# Editing a minibinder against phosphoribosyl-AMP cyclohydrolase

The target is a bacterial phosphoribosyl-AMP cyclohydrolase.

Target sequence: MTLDFAKGNGLIPAIVQDADNGEVLMLGYMNEESLKKTLETGLATYWSRSRQELWCKGETSGHFQHVQEIRYDCDEDTLLVKVHQDGAACHTGHRSCFYRVLEEMEWKN

Starting binder: MLRELLRRIRREIPYVRDPDIRRMHSANLAWLERLAAEGGDEARIYRQARRAYRRLRLVLAREAAQ

This is the structural model for those sequences.
């Protein structure tokens, strides 16, 4: 079985879901190394394109994401990472990064 | 129990050769110890420590085979 990292130029999107209540917490990106570190530690670890380094969620804040299960989609190009989330997933302090509702769209001219 | 498990994890982390894996386990342990000291949910902390220890053991075995 082979995940398709090539489609995303070495990155695969990871949908992060609360394993207890099903809430979608955030979207992250993993390369092969960060996925390997995730599997080896059980701590969700991403790749920061801007910093060109591994990023283990929680190392500074304590808000670790403890991996319970990883699923992948039918095209093998997207991960679903089910976690027990310590504290807030969002740097704003919200449990989920998806806390705003898109209610009105303004199409810029 | 929890204290014994946390002490075991602390003793074994230094043997991990991969510096990223060692750093990540150390950070997780430090937070588990802090949560335990602050009177956190012991059952939840124990489950997380058990999972961390299992993965730590797998890394140590993998590195020994290299």
């Amino acid at each position: 079985m082979t995940l398709d990292f090539a489609k995303g130029n070495g990155l695969i999107p990871a949908i992060v879901q609360d394993a207890d209540n099903g809430e979608v917490l955030m979207l992250g990106y993993m390369n092969e190394e960060s996925l390997k570190k995730t599997l080896e530690t059980g701590l969700a670890t991403y790749w920061s394109r801007s910093r060109q380094e591994l990023w283990c969620k929680g190392e500074t804040s304590g808000h670790f994401q403890h991996v319970q299960e990883i699923r992948y989609d039918c095209d093998e190009d997207t991960l679903l990472v089910k976690v027990h989330q310590d504290g807030a997933a969002c740097h704003t302090g919200h449990r989920s990064c998806f806390y705003r509702v898109l209610e009105e769209m303004e199409w810029k001219n | 129990m929890l204290r014994e498990l946390l002490r075991r994890i602390r003793r074994e982390i230094p043997y991990v050769r991969d510096p990223d894996i060692r750093r990540m386990h150390s950070a997780n342990l430090a937070w588990l110890e802090r949560l335990a000291a602050e009177g956190g949910d012991e059952a939840r902390i124990y489950r997380q420590a058990r999972r961390a220890y299992r993965r730590l053991r797998l890394v140590l075995a993998r590195e020994a085979a290299q």

Every structure and outcome here is a computed prediction, with nothing measured at the bench.

## Helices 2 and 3 of the binder

Problem: Would a variant with R to H at position 23 and N to W at position 28 be predicted to bind more weakly than the starting design, or more strongly?

Solution: Far more weakly, most likely, so the starting design remains the running best. On helix 2, R23 forms a salt bridge with target E59, while N28 rests against target L43 and F64. The variant has no reliable docked position, so blaming either the lost charge or the bulky tryptophan is guesswork.

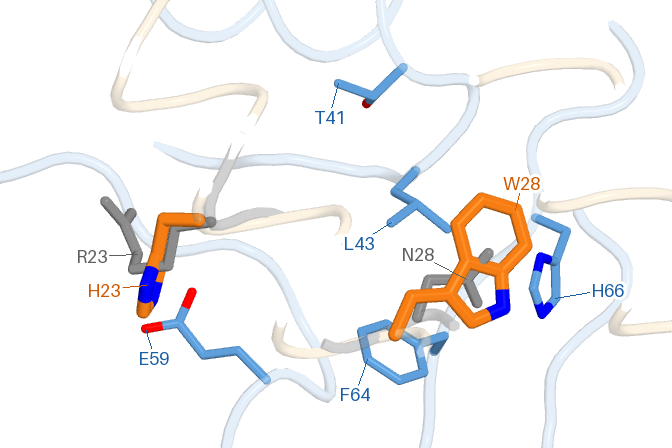
R to H at position 23 and N to W at position 28 near target E59, L43 and F64, with old side chains gray, new ones orange and target residues blue. Each close-up shows one of several predicted models, with close polar atoms joined by dashes; the text goes by what most predictions agree on, which may be fewer bonds.

Problem: Weaker or stronger in prediction: the binder with R to H at position 44 and R to T at position 55?

Solution: Neither, and the running best stands. On helix 3, position 44 trades a salt bridge with target D86 for hydrogen bonds to target H84 and D86. Position 55 stops touching target E40 and G42 but gains a hydrogen bond to the target's T41 backbone. Gains and losses may cancel.

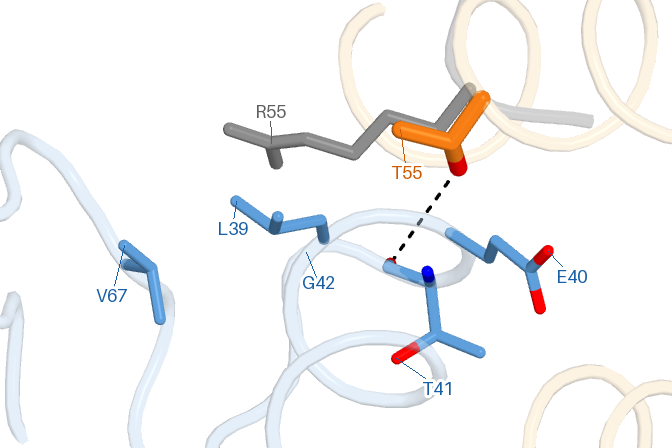
R to T at position 55, beside target E40, T41 and G42.

Problem: What does R to Q at position 51 do to predicted affinity?

Solution: Raises it, and the edit is kept. Glutamine preserves arginine's hydrogen bond to target Q68 and adds one to the backbone of target V67. Its shorter side chain, which can both donate and accept hydrogen bonds, probably suits this strand better.

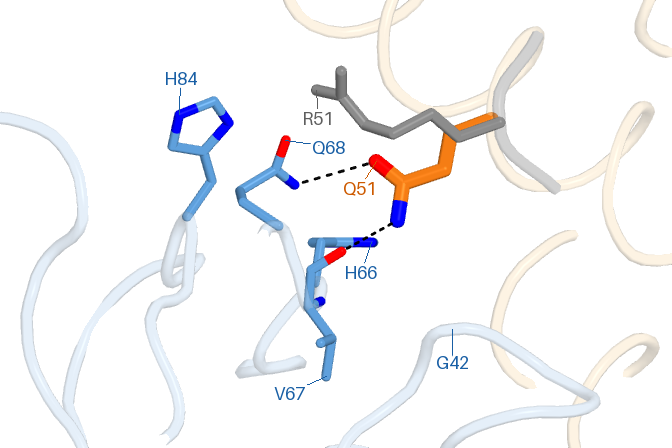
R to Q at position 51, beside target V67 and Q68.

## The binder's loop and the salt bridges

Problem: How do D to N at position 18 and N to S at position 28 alter the modelled interaction?

Solution: It is diminished, and both edits are dropped. In the binder's loop, neutral N18 gives up the salt bridge to target K37. S28 leaves target L43 and F64, only grazing T41 and H66. The binder also shifts, making the cause hard to assign.

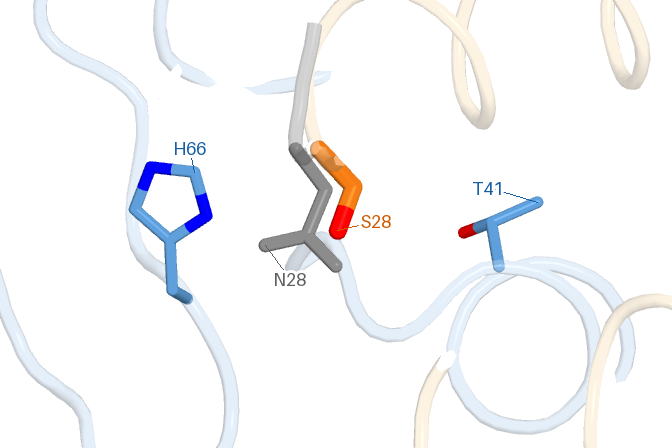
N to S at position 28, overlaid near target T41 and H66.

Problem: Would R to T at position 23 with R to N at position 44 make predicted binding weaker than the running best, or stronger?

Solution: Weaker, most likely, so neither stays. The arginines pair with target E59 and D86, whereas T23 hardly reaches E59 and N44 finds no lasting partner. Short, neutral side chains seem poor replacements for these two salt bridges.

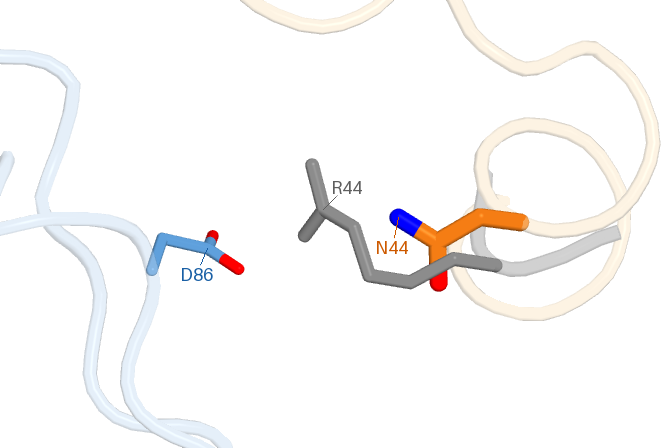
R to N at position 44, with target D86.

Problem: Weaker or stronger in prediction: the binder with R to N at position 23 and W to K at position 31?

Solution: Weaker, and the pair is discarded. Position 23 again loses its bridge to target E59. W31 lies across target S61, G62 and F64; lysine still touches F64, bonds to the G62 backbone and pairs with target D86. These new polar contacts apparently cannot replace the arginine and the broad ring together.

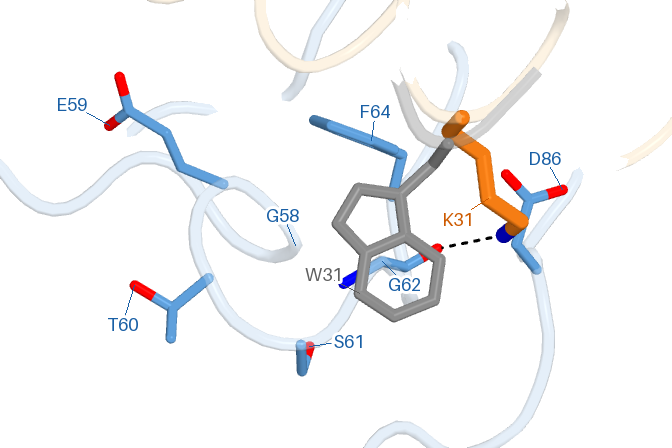
W to K at position 31, among target S61, G62, F64 and D86.

Problem: What do D to H at position 18 and R to K at position 55 do to predicted affinity?

Solution: They lower it, and the running best holds. K55 keeps arginine's contacts along target L39 to G42. H18 offers target K37 a hydrogen bond in place of a salt bridge, making the lost negative charge the likelier cause.

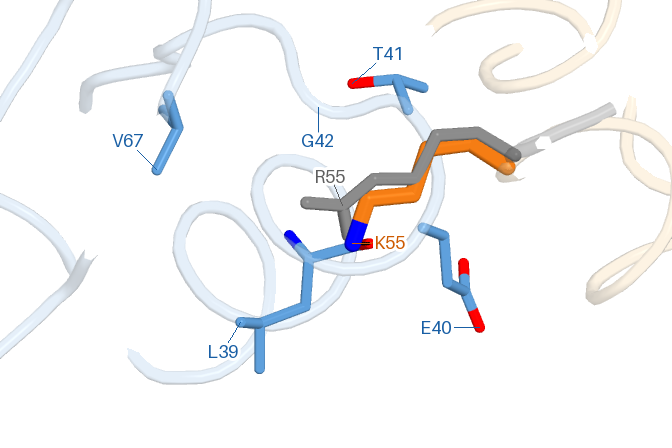
R to K at position 55, beside target L39 to G42.

Problem: How do D to G at position 18 and D to Y at position 20 alter the modelled interaction?

Solution: It is greatly diminished, and neither edit is kept. Binder D18 pairs with target K37, while binder D20 leans on target K37 and L54, close to the negative E33. The variant cannot be placed with confidence, but removing both acids near that lysine plausibly costs an anchor.

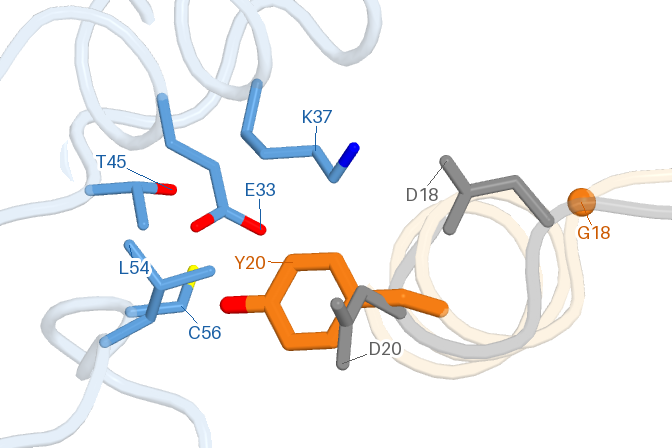
D to G at position 18 and D to Y at position 20, near target E33, K37 and L54.

## Polar contacts along the helices

Problem: Would A to T at position 27 with Q to N at position 48 make predicted binding weaker than the running best, or stronger?

Solution: Stronger, most likely, and both edits join Q51. Alanine only touches target E59, while threonine's hydroxyl adds a hydrogen bond. N48 keeps glutamine's bond to target H66. Elsewhere, binder R47 now bonds to target H84, and binder Q51 to the target's G42 backbone. This richer network may explain the gain, though neither edit is tested alone.

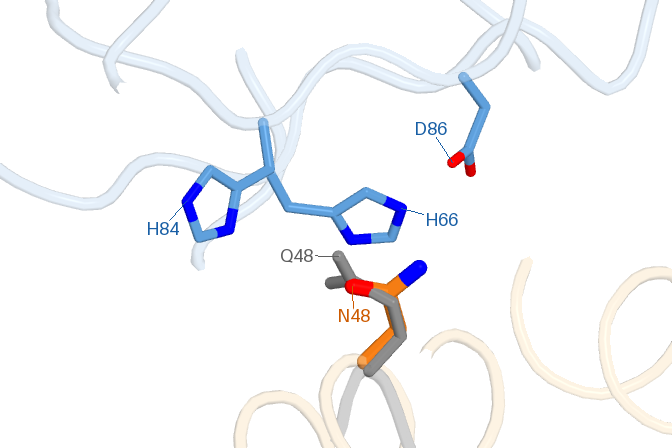
Q to N at position 48, near target H66, H84 and D86.

Problem: Weaker or stronger in prediction: the binder with N to A at position 28 and R to N at position 62?

Solution: Neither, so nothing is carried forward. A28 still touches target F64 but leaves L43. N62 loses a salt bridge to target E40, yet also removes a positive charge near target K36, perhaps an even trade.

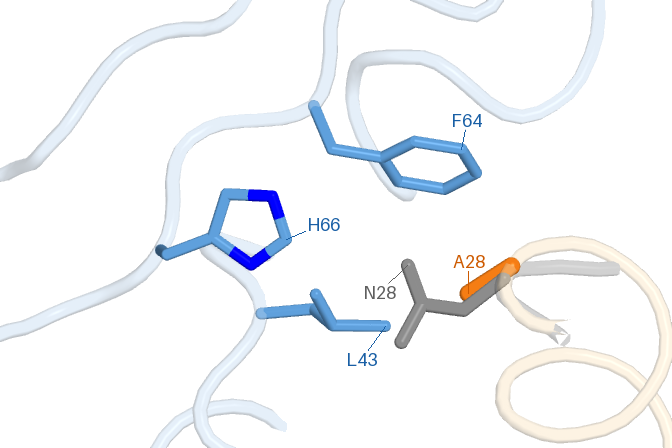
N to A at position 28, beside target L43 and F64.

## Facing the target's helix

Problem: What do D to S at position 18 and D to A at position 20 do to predicted affinity?

Solution: They lower it sharply and are dropped. No dependable arrangement of the complex emerges. Small replacements fare as poorly as the earlier glycine and tyrosine, suggesting that charge near target K37 matters more than size.

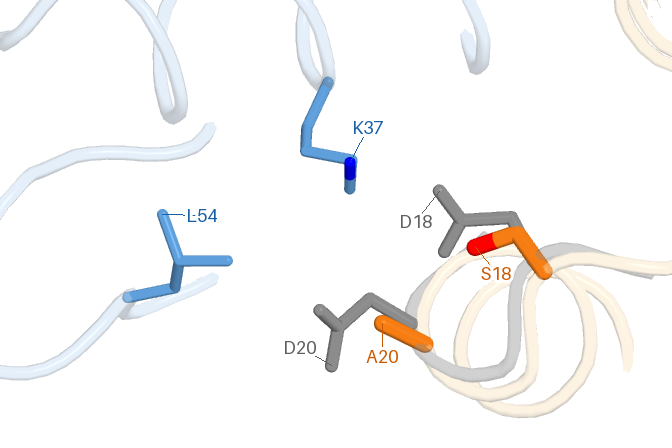
D to S at position 18 and D to A at position 20, overlaid near target K37 and L54.

Problem: How do M to T at position 24 and H to L at position 25 alter the modelled interaction?

Solution: It is greatly diminished, and the running best stays. M24 nestles among target K37, T41, T45 and C56. Threonine bonds to target K37 and E59 but no longer reaches T41 or T45, and binder D18 loses its salt bridge. L25 touches target T41 as histidine does, so losing methionine's long, nonpolar chain is the likelier cause.

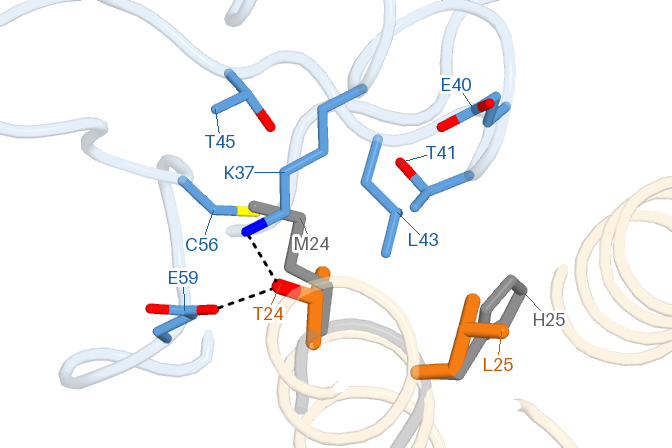
M to T at position 24 and H to L at position 25, among target K37, T41, T45 and C56.

Problem: Would D to Y at position 18 make predicted binding weaker than the running best, or stronger?

Solution: Far weaker, most likely, so D18 stays. This edit alone leaves the binder's placement uncertain. A large neutral ring cannot form a salt bridge with target K37, which fits the idea that this position needs its charge.

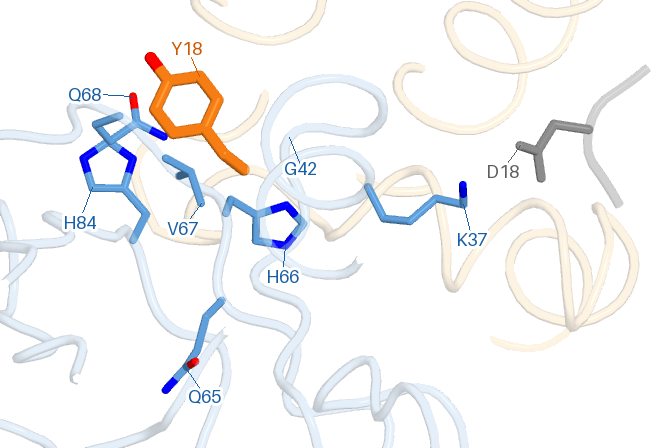
D to Y at position 18, overlaid on the running best, with target K37, G42 and Q65 to Q68.

## Facing the target's strands

Problem: Weaker or stronger in prediction: the binder with T to A at position 27 and Q to R at position 51?

Solution: Much weaker, so T27 and Q51 remain. Reverting them removes hydrogen bonds to target E59 and to the target backbone at G42 and V67. Binder R47 also leaves target H84. This agrees with Q51's earlier benefit, though T27's share is unresolved.

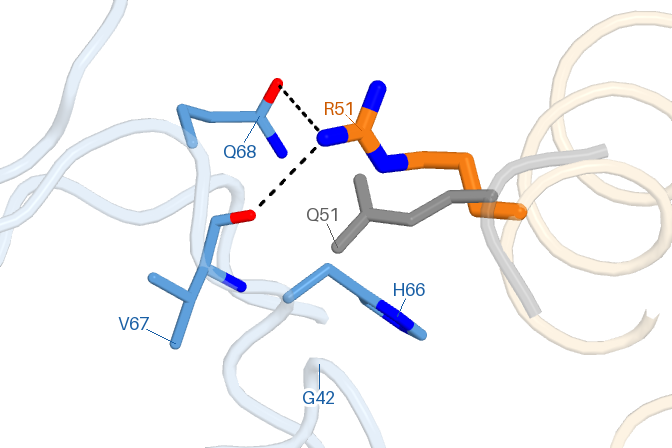
Q to R at position 51, near target G42, V67 and Q68.

Problem: What do R to K at position 17 and R to E at position 47 do to predicted affinity?

Solution: Nothing meaningful, and neither is adopted. Loop position 17 has no stable target contact either way. E47 loses the hydrogen bond to target H84, while binder R44 switches its salt bridge from target D86 to target D20. The H84 bond appears dispensable here.

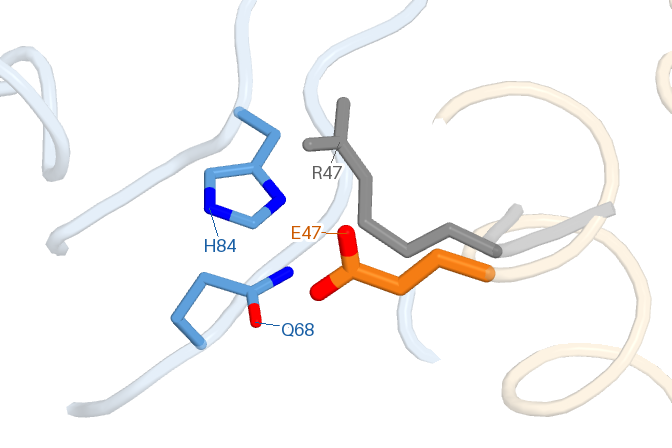
R to E at position 47, near target Q68 and H84.

## Around target T41 and H84

Problem: How do H to F at position 25 and L to A at position 58 alter the modelled interaction?

Solution: It is enhanced, and both edits are kept. Like histidine, F25 sits against target T41, and its less polar ring may better suit that threonine's methyl group. Position 58 has no consistent target contact, but an indirect effect is possible. The contacts alone do not explain the gain.

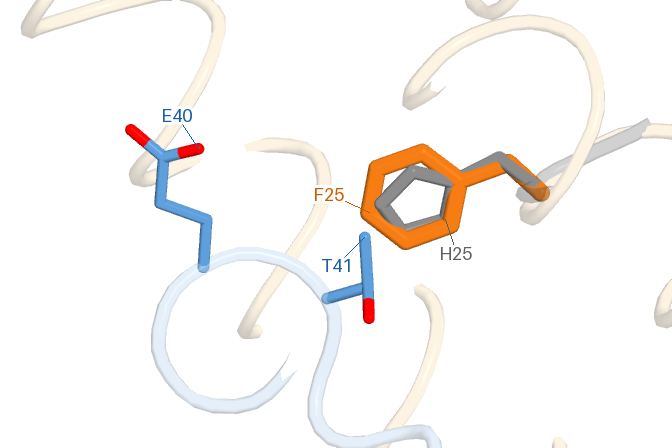
H to F at position 25, beside target E40 and T41.

Problem: Would R to D at position 47 make predicted binding weaker than the running best, or stronger?

Solution: Far weaker, most likely, so R47 stays. D47 loses target H84, and binder Q51 loses its bond to the target's V67 backbone. Glutamate is tolerated here in an earlier paired trial, so charge reversal seems an incomplete explanation. Aspartate, shorter and less suited to helices, may unsettle helix 3.

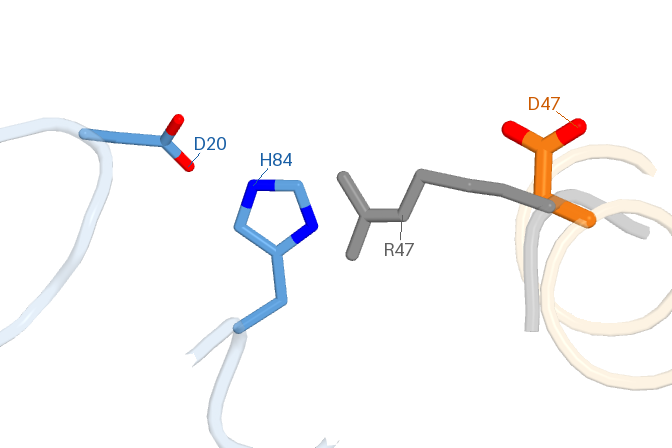
R to D at position 47, with target D20 and H84.

Problem: Weaker or stronger in prediction: the binder with I to D at position 21 and F to Y at position 25?

Solution: Much weaker, and both are dropped. I21 fits against target K37, E40 and T41, and F25 against that same T41. The variant yields no trustworthy complex. Aspartate may sacrifice nonpolar packing and repel target E40, though tyrosine's hydroxyl could also contribute.

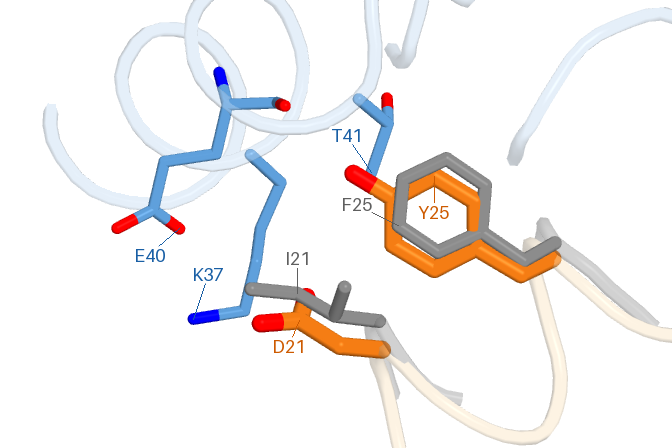
I to D at position 21 and F to Y at position 25, overlaid near target K37, E40 and T41.

## The whole interface

The overall best design carries F25, T27, N48, Q51 and A58, and is predicted to bind far more strongly than the start.

Final binder: MLRELLRRIRREIPYVRDPDIRRMFSTNLAWLERLAAEGGDEARIYRNARQAYRRLRAVLAREAAQ

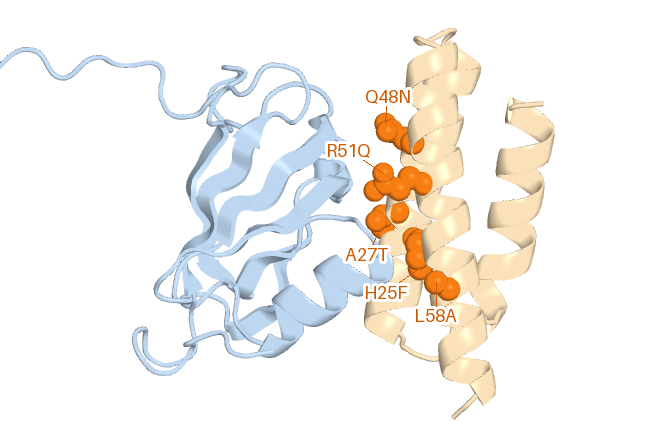
The final complex, with the target pale blue, the binder pale orange and side chains that differ from the start as orange spheres.

Against the target's helix, the predictions favor an aspartate at binder position 18 to pair with target K37, followed by nonpolar I21, M24 and F25 around target T41. Further along helix 2, they favor positive R23 and hydroxyl-bearing T27 facing target E59, with aromatic W31 over target S61, G62 and F64. On helix 3, they favor the amides N48 and Q51 bonding to the target strand at H66 to Q68, and a side chain at position 44 that can reach a target acid.

The predictions argue against neutralizing position 18, shortening R23 or M24, or placing aspartate at 21 or 47. The evidence is most direct at positions 18, 47 and 51, where single edits isolate an effect; the other preferences are inferred from paired edits.